# Side-chain changes in a minibinder against a MaoC-like dehydratase domain

The starting design was a 72-residue minibinder that lay against its target by one strand and one helix. The target was the N-terminal of MaoC-like dehydratase domain-containing protein from Methylocystaceae, possibly a single domain of it. All structures and effects on binding described here were computed by a prediction model, not measured in a laboratory.

Target sequence: MLTEPAGGELRLGPFRVVADEERVARYRRETGFAETLEKIVPAAFPAVWMMTPGISAAIRAALDGENALPVHESQNFRYFAPLRVGESYDLTVSLRREASPPRLAVNASVTTPGGEARLHVETLLRIVPRPLGLEGAP

Starting binder: HVIRFRLGGFRLEIEISPGSVRLILEALDDDSFRLVVTVENPPEESITESVRQAIRLIKRFAKFYFRELFDD

Here is the predicted structure of the unmutated complex.
Amino acid sequence: MLTEPAGGELRLGPFRVVADEERVARYRRETGFAETLEKIVPAAFPAVWMMTPGISAAIRAALDGENALPVHESQNFRYFAPLRVGESYDLTVSLRREASPPRLAVNASVTTPGGEARLHVETLLRIVPRPLGLEGAP
Amino acid sequence: HVIRFRLGGFRLEIEISPGSVRLILEALDDDSFRLVVTVENPPEESITESVRQAIRLIKRFAKFYFRELFDD
Repeated sequence: MLTEPAGGELRLGPFRVVADEERVARYRRETGFAETLEKIVPAAFPAVWMMTPGISAAIRAALDGENALPVHESQNFRYFAPLRVGESYDLTVSLRREASPPRLAVNASVTTPGGEARLHVETLLRIVPRPLGLEGAP
Repeated sequence: HVIRFRLGGFRLEIEISPGSVRLILEALDDDSFRLVVTVENPPEESITESVRQAIRLIKRFAKFYFRELFDD
């Protein structure tokens, strides 16, 4: 049984995140293309920040006891200005449960320490039943 | 521009507009599977790089989706 109703908004952060040079360089080796001209963070790299322990824990807690999995349905990156390698940013996240269909809506805002908006990331996770025949009766 | 590819049991659409790149992955045999990645105002000026970034996420998410649905 999935949790109903879709609830209020849980706000997390700010988390201090860094576009770590080593991690970005590793990411770029797969694409290689953008690193040569500007120290600009690749467009999809910020997705790794969604694995921040505080955010991951909140997502797991939202599904606790439900025998269900969060599955990516969409991810939208909306840039107001580029992110730069080696620089720190503040990540503020809101998590909202939706009911029909069951989803977790994860909205992240990335700002400079001075408060300038750089990026919004919207992630929709569809909540699906875990397809296991071995996990106990109802 | 919209470009469509068939990739085995999937269809990939690439929608390119001014200031936006959207990739949509759909399973041909599963009407409920649809995965969308969008980048608005990409910091790279190259459409090719924005598409490459989005494809990486789609591949990662699609693999996770199938693995999680069928693993114990």

The binder's fourth strand paired with a target strand, V36, T38 and E40 making backbone hydrogen bonds along target E73 to Y79. The following loop reached target Y79. From the binder's helix, E49 met target F33, Q53 hydrogen-bonded to target Y27, and L57, F61 and Y65 rested on target F77, H72 and V71, respectively. Each step altered the incumbent, the best design up to that point, and was compared with it.

## Step 1: R52E

With R52E, predicted affinity fell. The helical arginine had only grazed target T31 and F33, whereas glutamate lay against F33 and the binder shifted. These contacts did not explain the decline, and the starting design remained the incumbent.

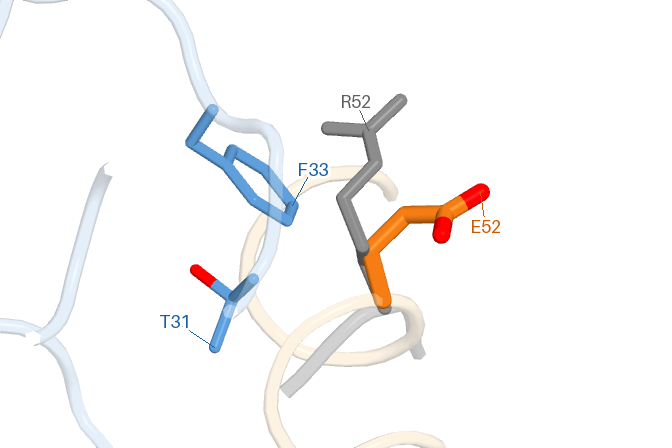
R52E near target T31 and F33, with the old side chain gray, the new one orange and target residues blue. Each close-up shows one of several predicted models, with close polar atoms joined by dashes; the text counts only contacts that most of the models share.

## Step 2: V39I

V39I raised predicted affinity greatly. On the pairing strand, valine had rested against target F77 and Y79. Isoleucine kept both and also reached target A43. Its extra carbon probably filled hydrophobic space while retaining the β-branching that suits a strand. This variant became the incumbent.

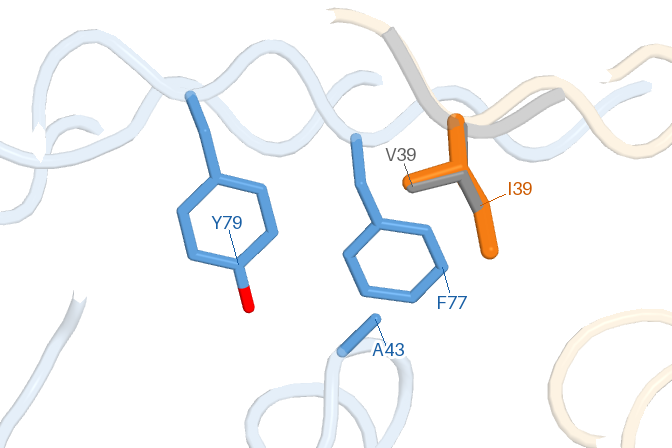
V39I with target A43, F77 and Y79.

## Step 3: T38S, R52E and Q53E

The design combining T38S, R52E and Q53E was predicted to bind better. S38 preserved the strand pairing and the hydrogen bond to target N76, while E52 settled against target F33 in a shifted pose. Q53 had hydrogen-bonded to target Y27 and the backbone of A44. E53 kept those bonds and added others to the backbone of target A43 and F45.

A target helix begins there, and a carboxylate is well suited to the exposed amide groups of a first helical turn. This may have contributed, although the step isolated no single change. All three were carried forward, including R52E, which had been unfavorable alone.

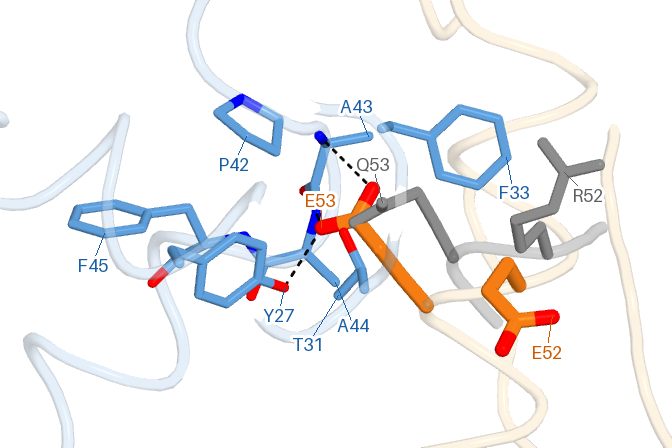
Q53E and R52E with target Y27, T31, F33 and P42 to F45.

## Step 4: R34Q, L35Q and R56H

R34Q, L35Q and R56H together lowered predicted affinity sharply. On the binder's strand, L35 had leaned on target H72 and E73, which Q35 only brushed. Position 34 stayed marginal, and helical H56 retained the arginine's contacts with target E30 and T31. The pose moved. Losing the leucine's nonpolar contact was a plausible but unisolated cause, and the changes were discarded.

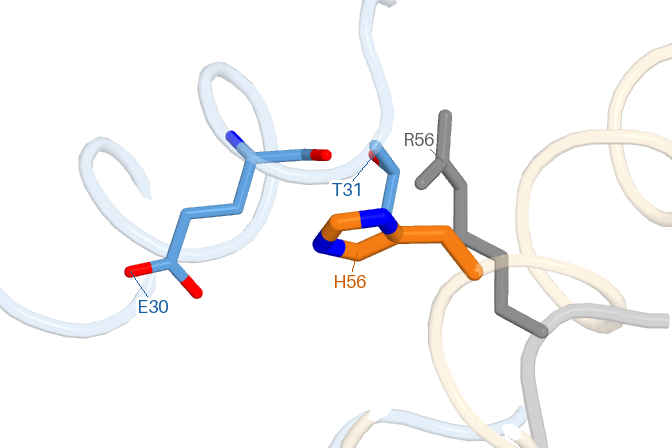
R56H beside target E30 and T31.

## Step 5: F61I

The F61I variant was predicted to bind worse. The helical phenylalanine had spanned target H72 and Q75, but isoleucine reached only H72, and binder E49 lost contact with target F33 and P42. A broad ring apparently covered this strand surface better than a shorter, branched side chain. F61 was retained.

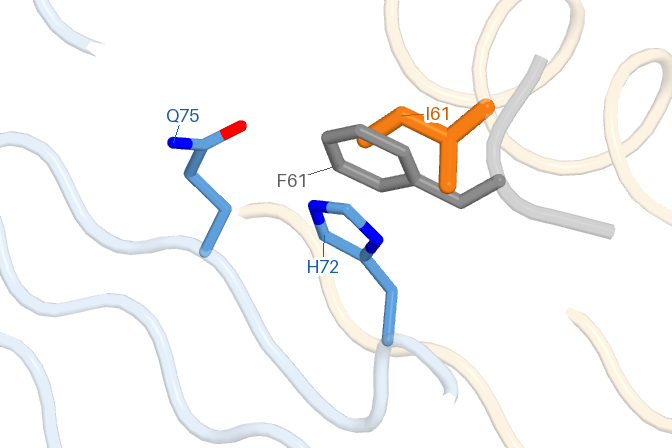
F61I with target H72 and Q75.

## Step 6: E49P

E49P brought a large fall in predicted affinity. Glutamate had formed a salt bridge with target R28 and lain against F33 and P42, whereas proline made no lasting contact. The binder moved, and its E53 lost the hydrogen bond to target Y27. Both the missing charge and proline's distortion of the helix could have contributed. The incumbent stood.

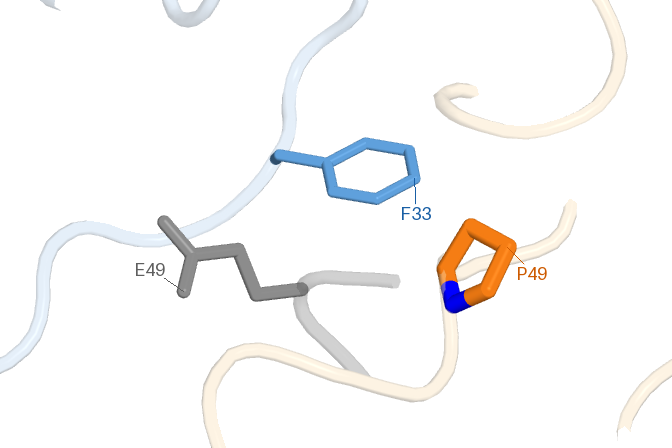
E49P near target F33, with the old binder laid onto the new pose.

## Step 7: S38T, E40P and E53Q

After S38T, E40P and E53Q, predicted affinity dropped steeply. The model could not place the binder reliably, so no new contacts could be assigned. Two changes restored starting residues, but proline was new. Binder E40 had paired with the backbone of target F77 and Y79 and formed a salt bridge with R78. Lacking both charge and an amide hydrogen, proline was a likely, though unisolated, cause. None was kept.

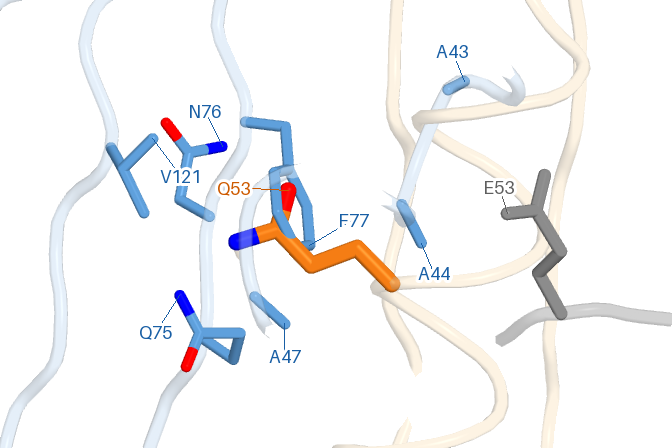
E53Q laid onto the earlier design's pose, with target A43, A44, A47 and Q75 to F77.

## Step 8: Y65E

Y65E lowered predicted affinity. Late in the binder's helix, tyrosine and glutamate both touched target V71, and binder F64 newly met target P138. A charged group may have suited the valine less well than a ring, but the contacts gave no clear explanation. The incumbent was unchanged.

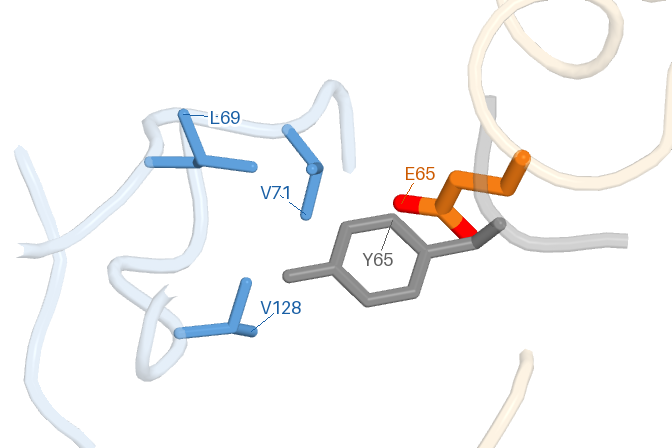
Y65E with target L69, V71 and V128.

## Step 9: P42I and Y65E

When P42I accompanied Y65E, predicted affinity rose. The binder's loop proline had scarcely reached target A43, whereas I42 rested against target Y79. E65 still touched target V71, and binder P43 lost contact with target I40. Because Y65E alone had been unfavorable in the same background, the gain pointed to P42I, probably through nonpolar contact with the tyrosine ring. Both changes entered the incumbent.

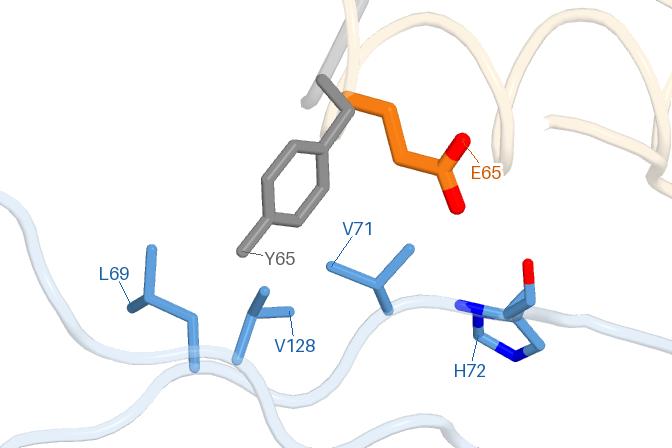
Y65E with target L69, V71, H72 and V128.

## Step 10: E53R, R56L and L57I

With E53R, R56L and L57I in the helix, the design was predicted to bind far worse. No dependable pose emerged. In the incumbent, R56 had touched target T31, L57 had touched F77, and E53 had bonded to Y27 and the A43–A44 backbone. Arginine cannot replace a carboxylate as an acceptor for backbone amides, which offered one possible explanation. The set was dropped.

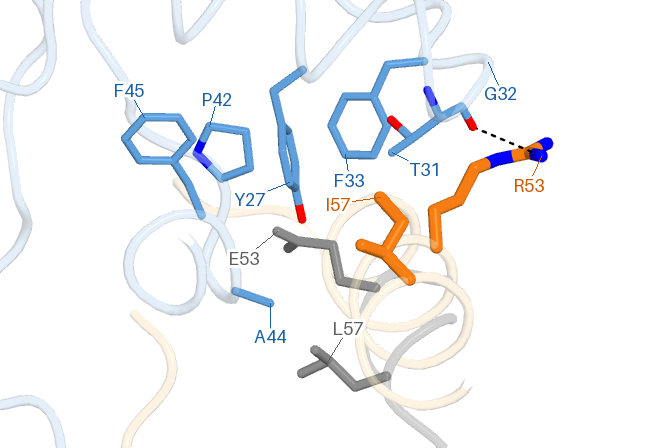
E53R and L57I with target Y27, T31 to F33, P42, A44 and F45.

## Step 11: T48P, R56K and L57M

T48P, R56K and L57M reduced predicted affinity. K56 stayed against target T31 and hydrogen-bonded to its backbone, while M57 added target Q75 to the existing F77 contact. P48, however, lost the threonine's contact with target F33. That loss, or proline's effect on the helix, may have outweighed the additions. The incumbent was kept.

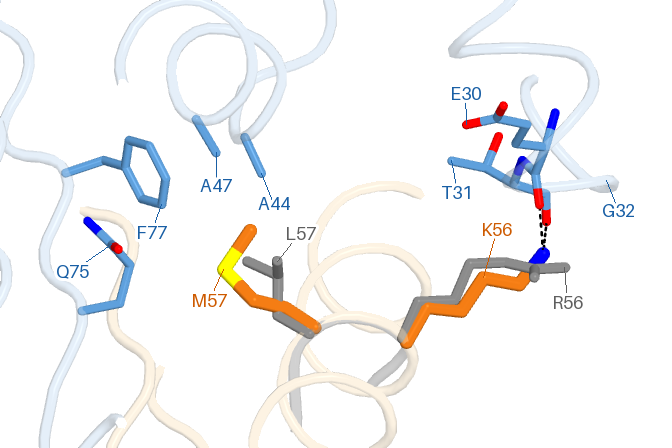
L57M and R56K with target E30 to G32, A44, A47, Q75 and F77.

## Step 12: L57M

L57M alone left predicted affinity about the same. Methionine kept the leucine's contact with target F77 and extended to A44, suggesting that either nonpolar side chain served here. It was therefore unlikely to have caused the decline in step 11 by itself. L57 stayed.

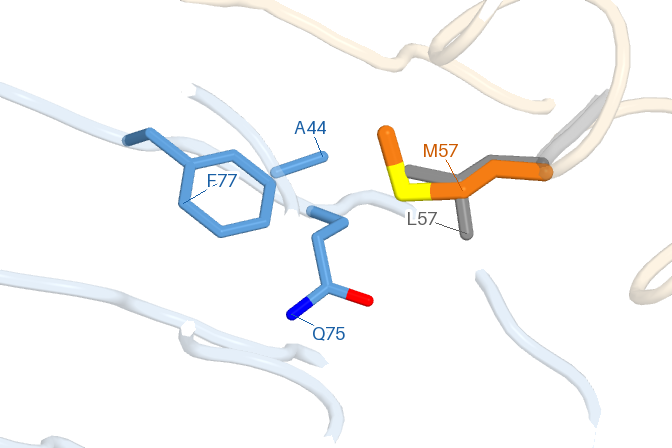
L57M with target A44, Q75 and F77.

## Step 13: E49R and E53N

For E49R with E53N, predicted affinity fell substantially. R49 still touched target F33, but the salt bridge to target R28 was gone and a like charge stood in its place. The shorter N53 remained against target P42 and A44 without the hydrogen bonds to Y27 or the backbone. Either loss could have been responsible, and both glutamates were retained.

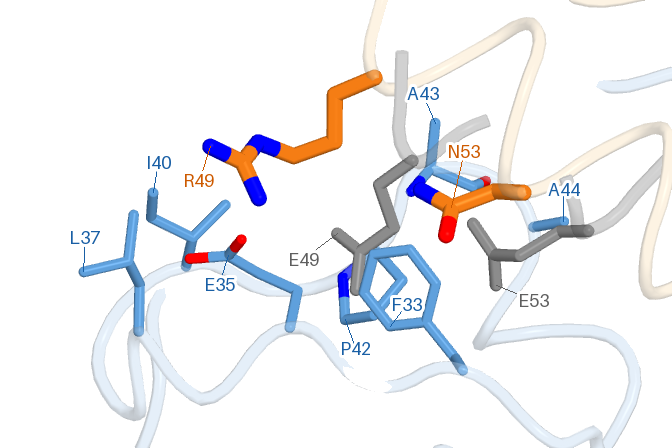
E53N and E49R with target F33, E35, L37, I40 and P42 to A44.

## Step 14: S46Q and R56K

S46Q with R56K made little difference to predicted affinity. Near the start of the binder's helix, serine had grazed target I40, and the longer glutamine hydrogen-bonded to the backbone of target V41. K56 touched target T31 as arginine had. The new bond may have been too exposed to solvent to add much, and neither change was adopted.

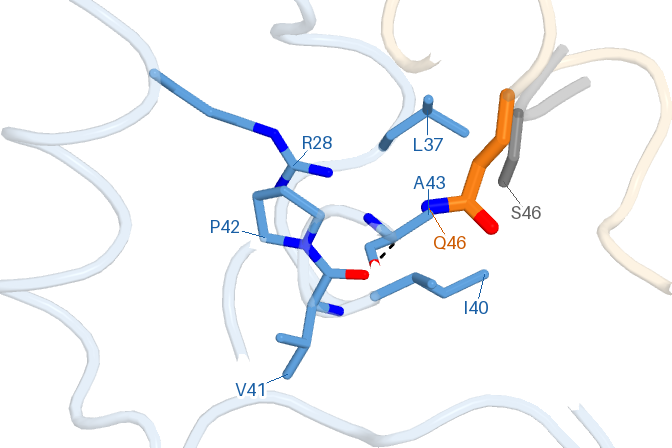
S46Q with target R28, L37 and I40 to A43.

## Step 15: S46Q and F64T

The variant carrying S46Q and F64T was predicted to bind about as well as the incumbent. Q46 again bonded to the target V41 backbone and also touched target L37. Neither residue at helix position 64 made a persistent target contact, consistent with tolerance of a smaller side chain there. The incumbent remained in place.

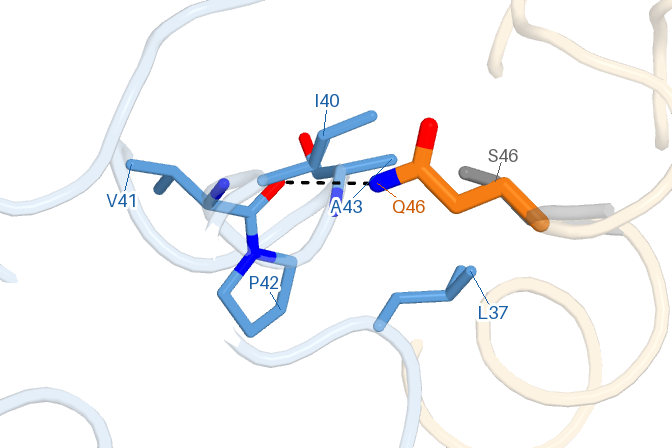
S46Q with target L37 and I40 to A43.

## Step 16: I42Y and E53L

I42Y and E53L produced a large drop in predicted affinity. The loop tyrosine kept the contact with target Y79, added I40, P42 and A43, and bonded to the V41 backbone. L53, by contrast, lost the glutamate's hydrogen bonds and only skimmed target A43. The binder shifted, separating its E49 from target R28 and its L57 from target F77. A wider loop contact apparently could not offset those losses, though the tyrosine itself might have helped displace the helix. Both changes were discarded.

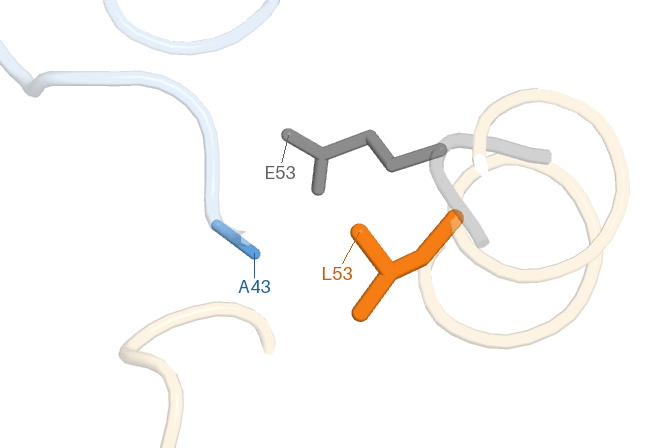
E53L near target A43, with the old binder laid onto the new pose.

## Step 17: S50V

With S50V, the design was predicted to bind much worse. The helical serine had just reached target A43. Valine pressed against it, and neighboring binder E49 lost contact with target P42. The branched side chain may have crowded a close approach, and valine is also a poor helix former. S50 was retained.

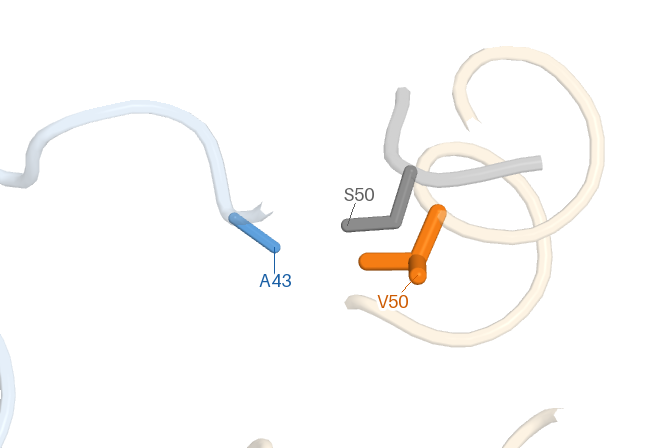
S50V beside target A43.

## Step 18: E49N, E53K and F61L

E49N, E53K and F61L lowered predicted affinity markedly. The binder's placement was too uncertain for new contacts to be read. The changes removed the acid paired with target R28, reversed the charge facing the target A43–A44 backbone, and removed the ring over target H72 and Q75. Their separate effects were unresolved, and none was carried forward.

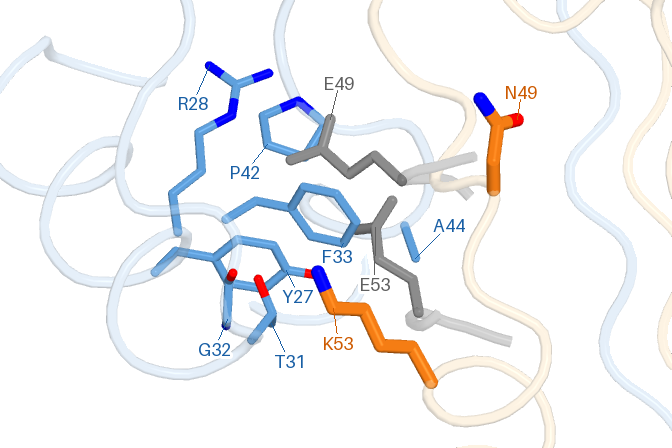
E53K and E49N laid onto the earlier design's pose, with target Y27, R28, T31 to F33, P42 and A44.

## The resulting design and the target's preferences

The best design came from step 9 and carried T38S, V39I, P42I, R52E, Q53E and Y65E. It had a confidently modelled interface and was predicted to bind far better than the start.

Final binder: HVIRFRLGGFRLEIEISPGSVRLILEALDDDSFRLVVSIENIPEESITESVEEAIRLIKRFAKFEFRELFDD

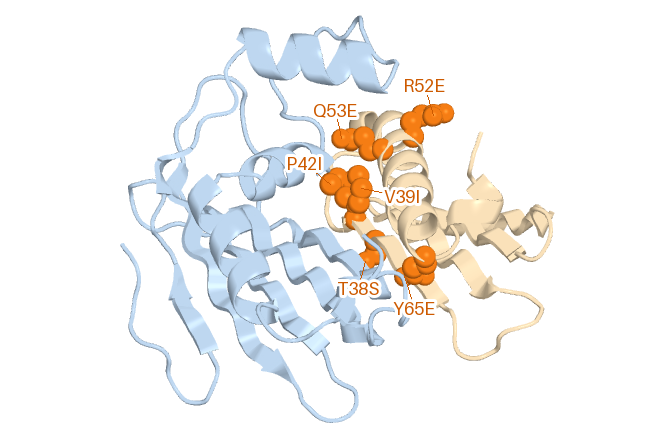
The whole final complex, with the target pale blue, the binder pale orange and side chains differing from the start shown as orange spheres.

The predictions favored a binder strand paired with target E73 to Y79 through positions 36, 38 and 40, with nonpolar side chains alongside. The clearest gains came from isoleucine at 39, against target A43 and F77, and at 42, against target Y79. Leucine at 35 also appeared worth keeping.

On the binder's helix, they favored glutamate at 49 for target R28 and at 53 for target Y27 and the A43–A44 backbone. Every variant replacing either glutamate was predicted to bind far worse, although position 53 was never changed alone. Position 50 suited a small residue, 57 accepted leucine or methionine, and 61 did better with an aromatic ring. E52 and E65 had been carried along with other changes and were each unfavorable alone.

The predictions argued against proline in the pairing strand or the contacting helix, positive charge at 49 or 53, and branched bulk at 50. Extra contacts around position 46 brought no evident benefit.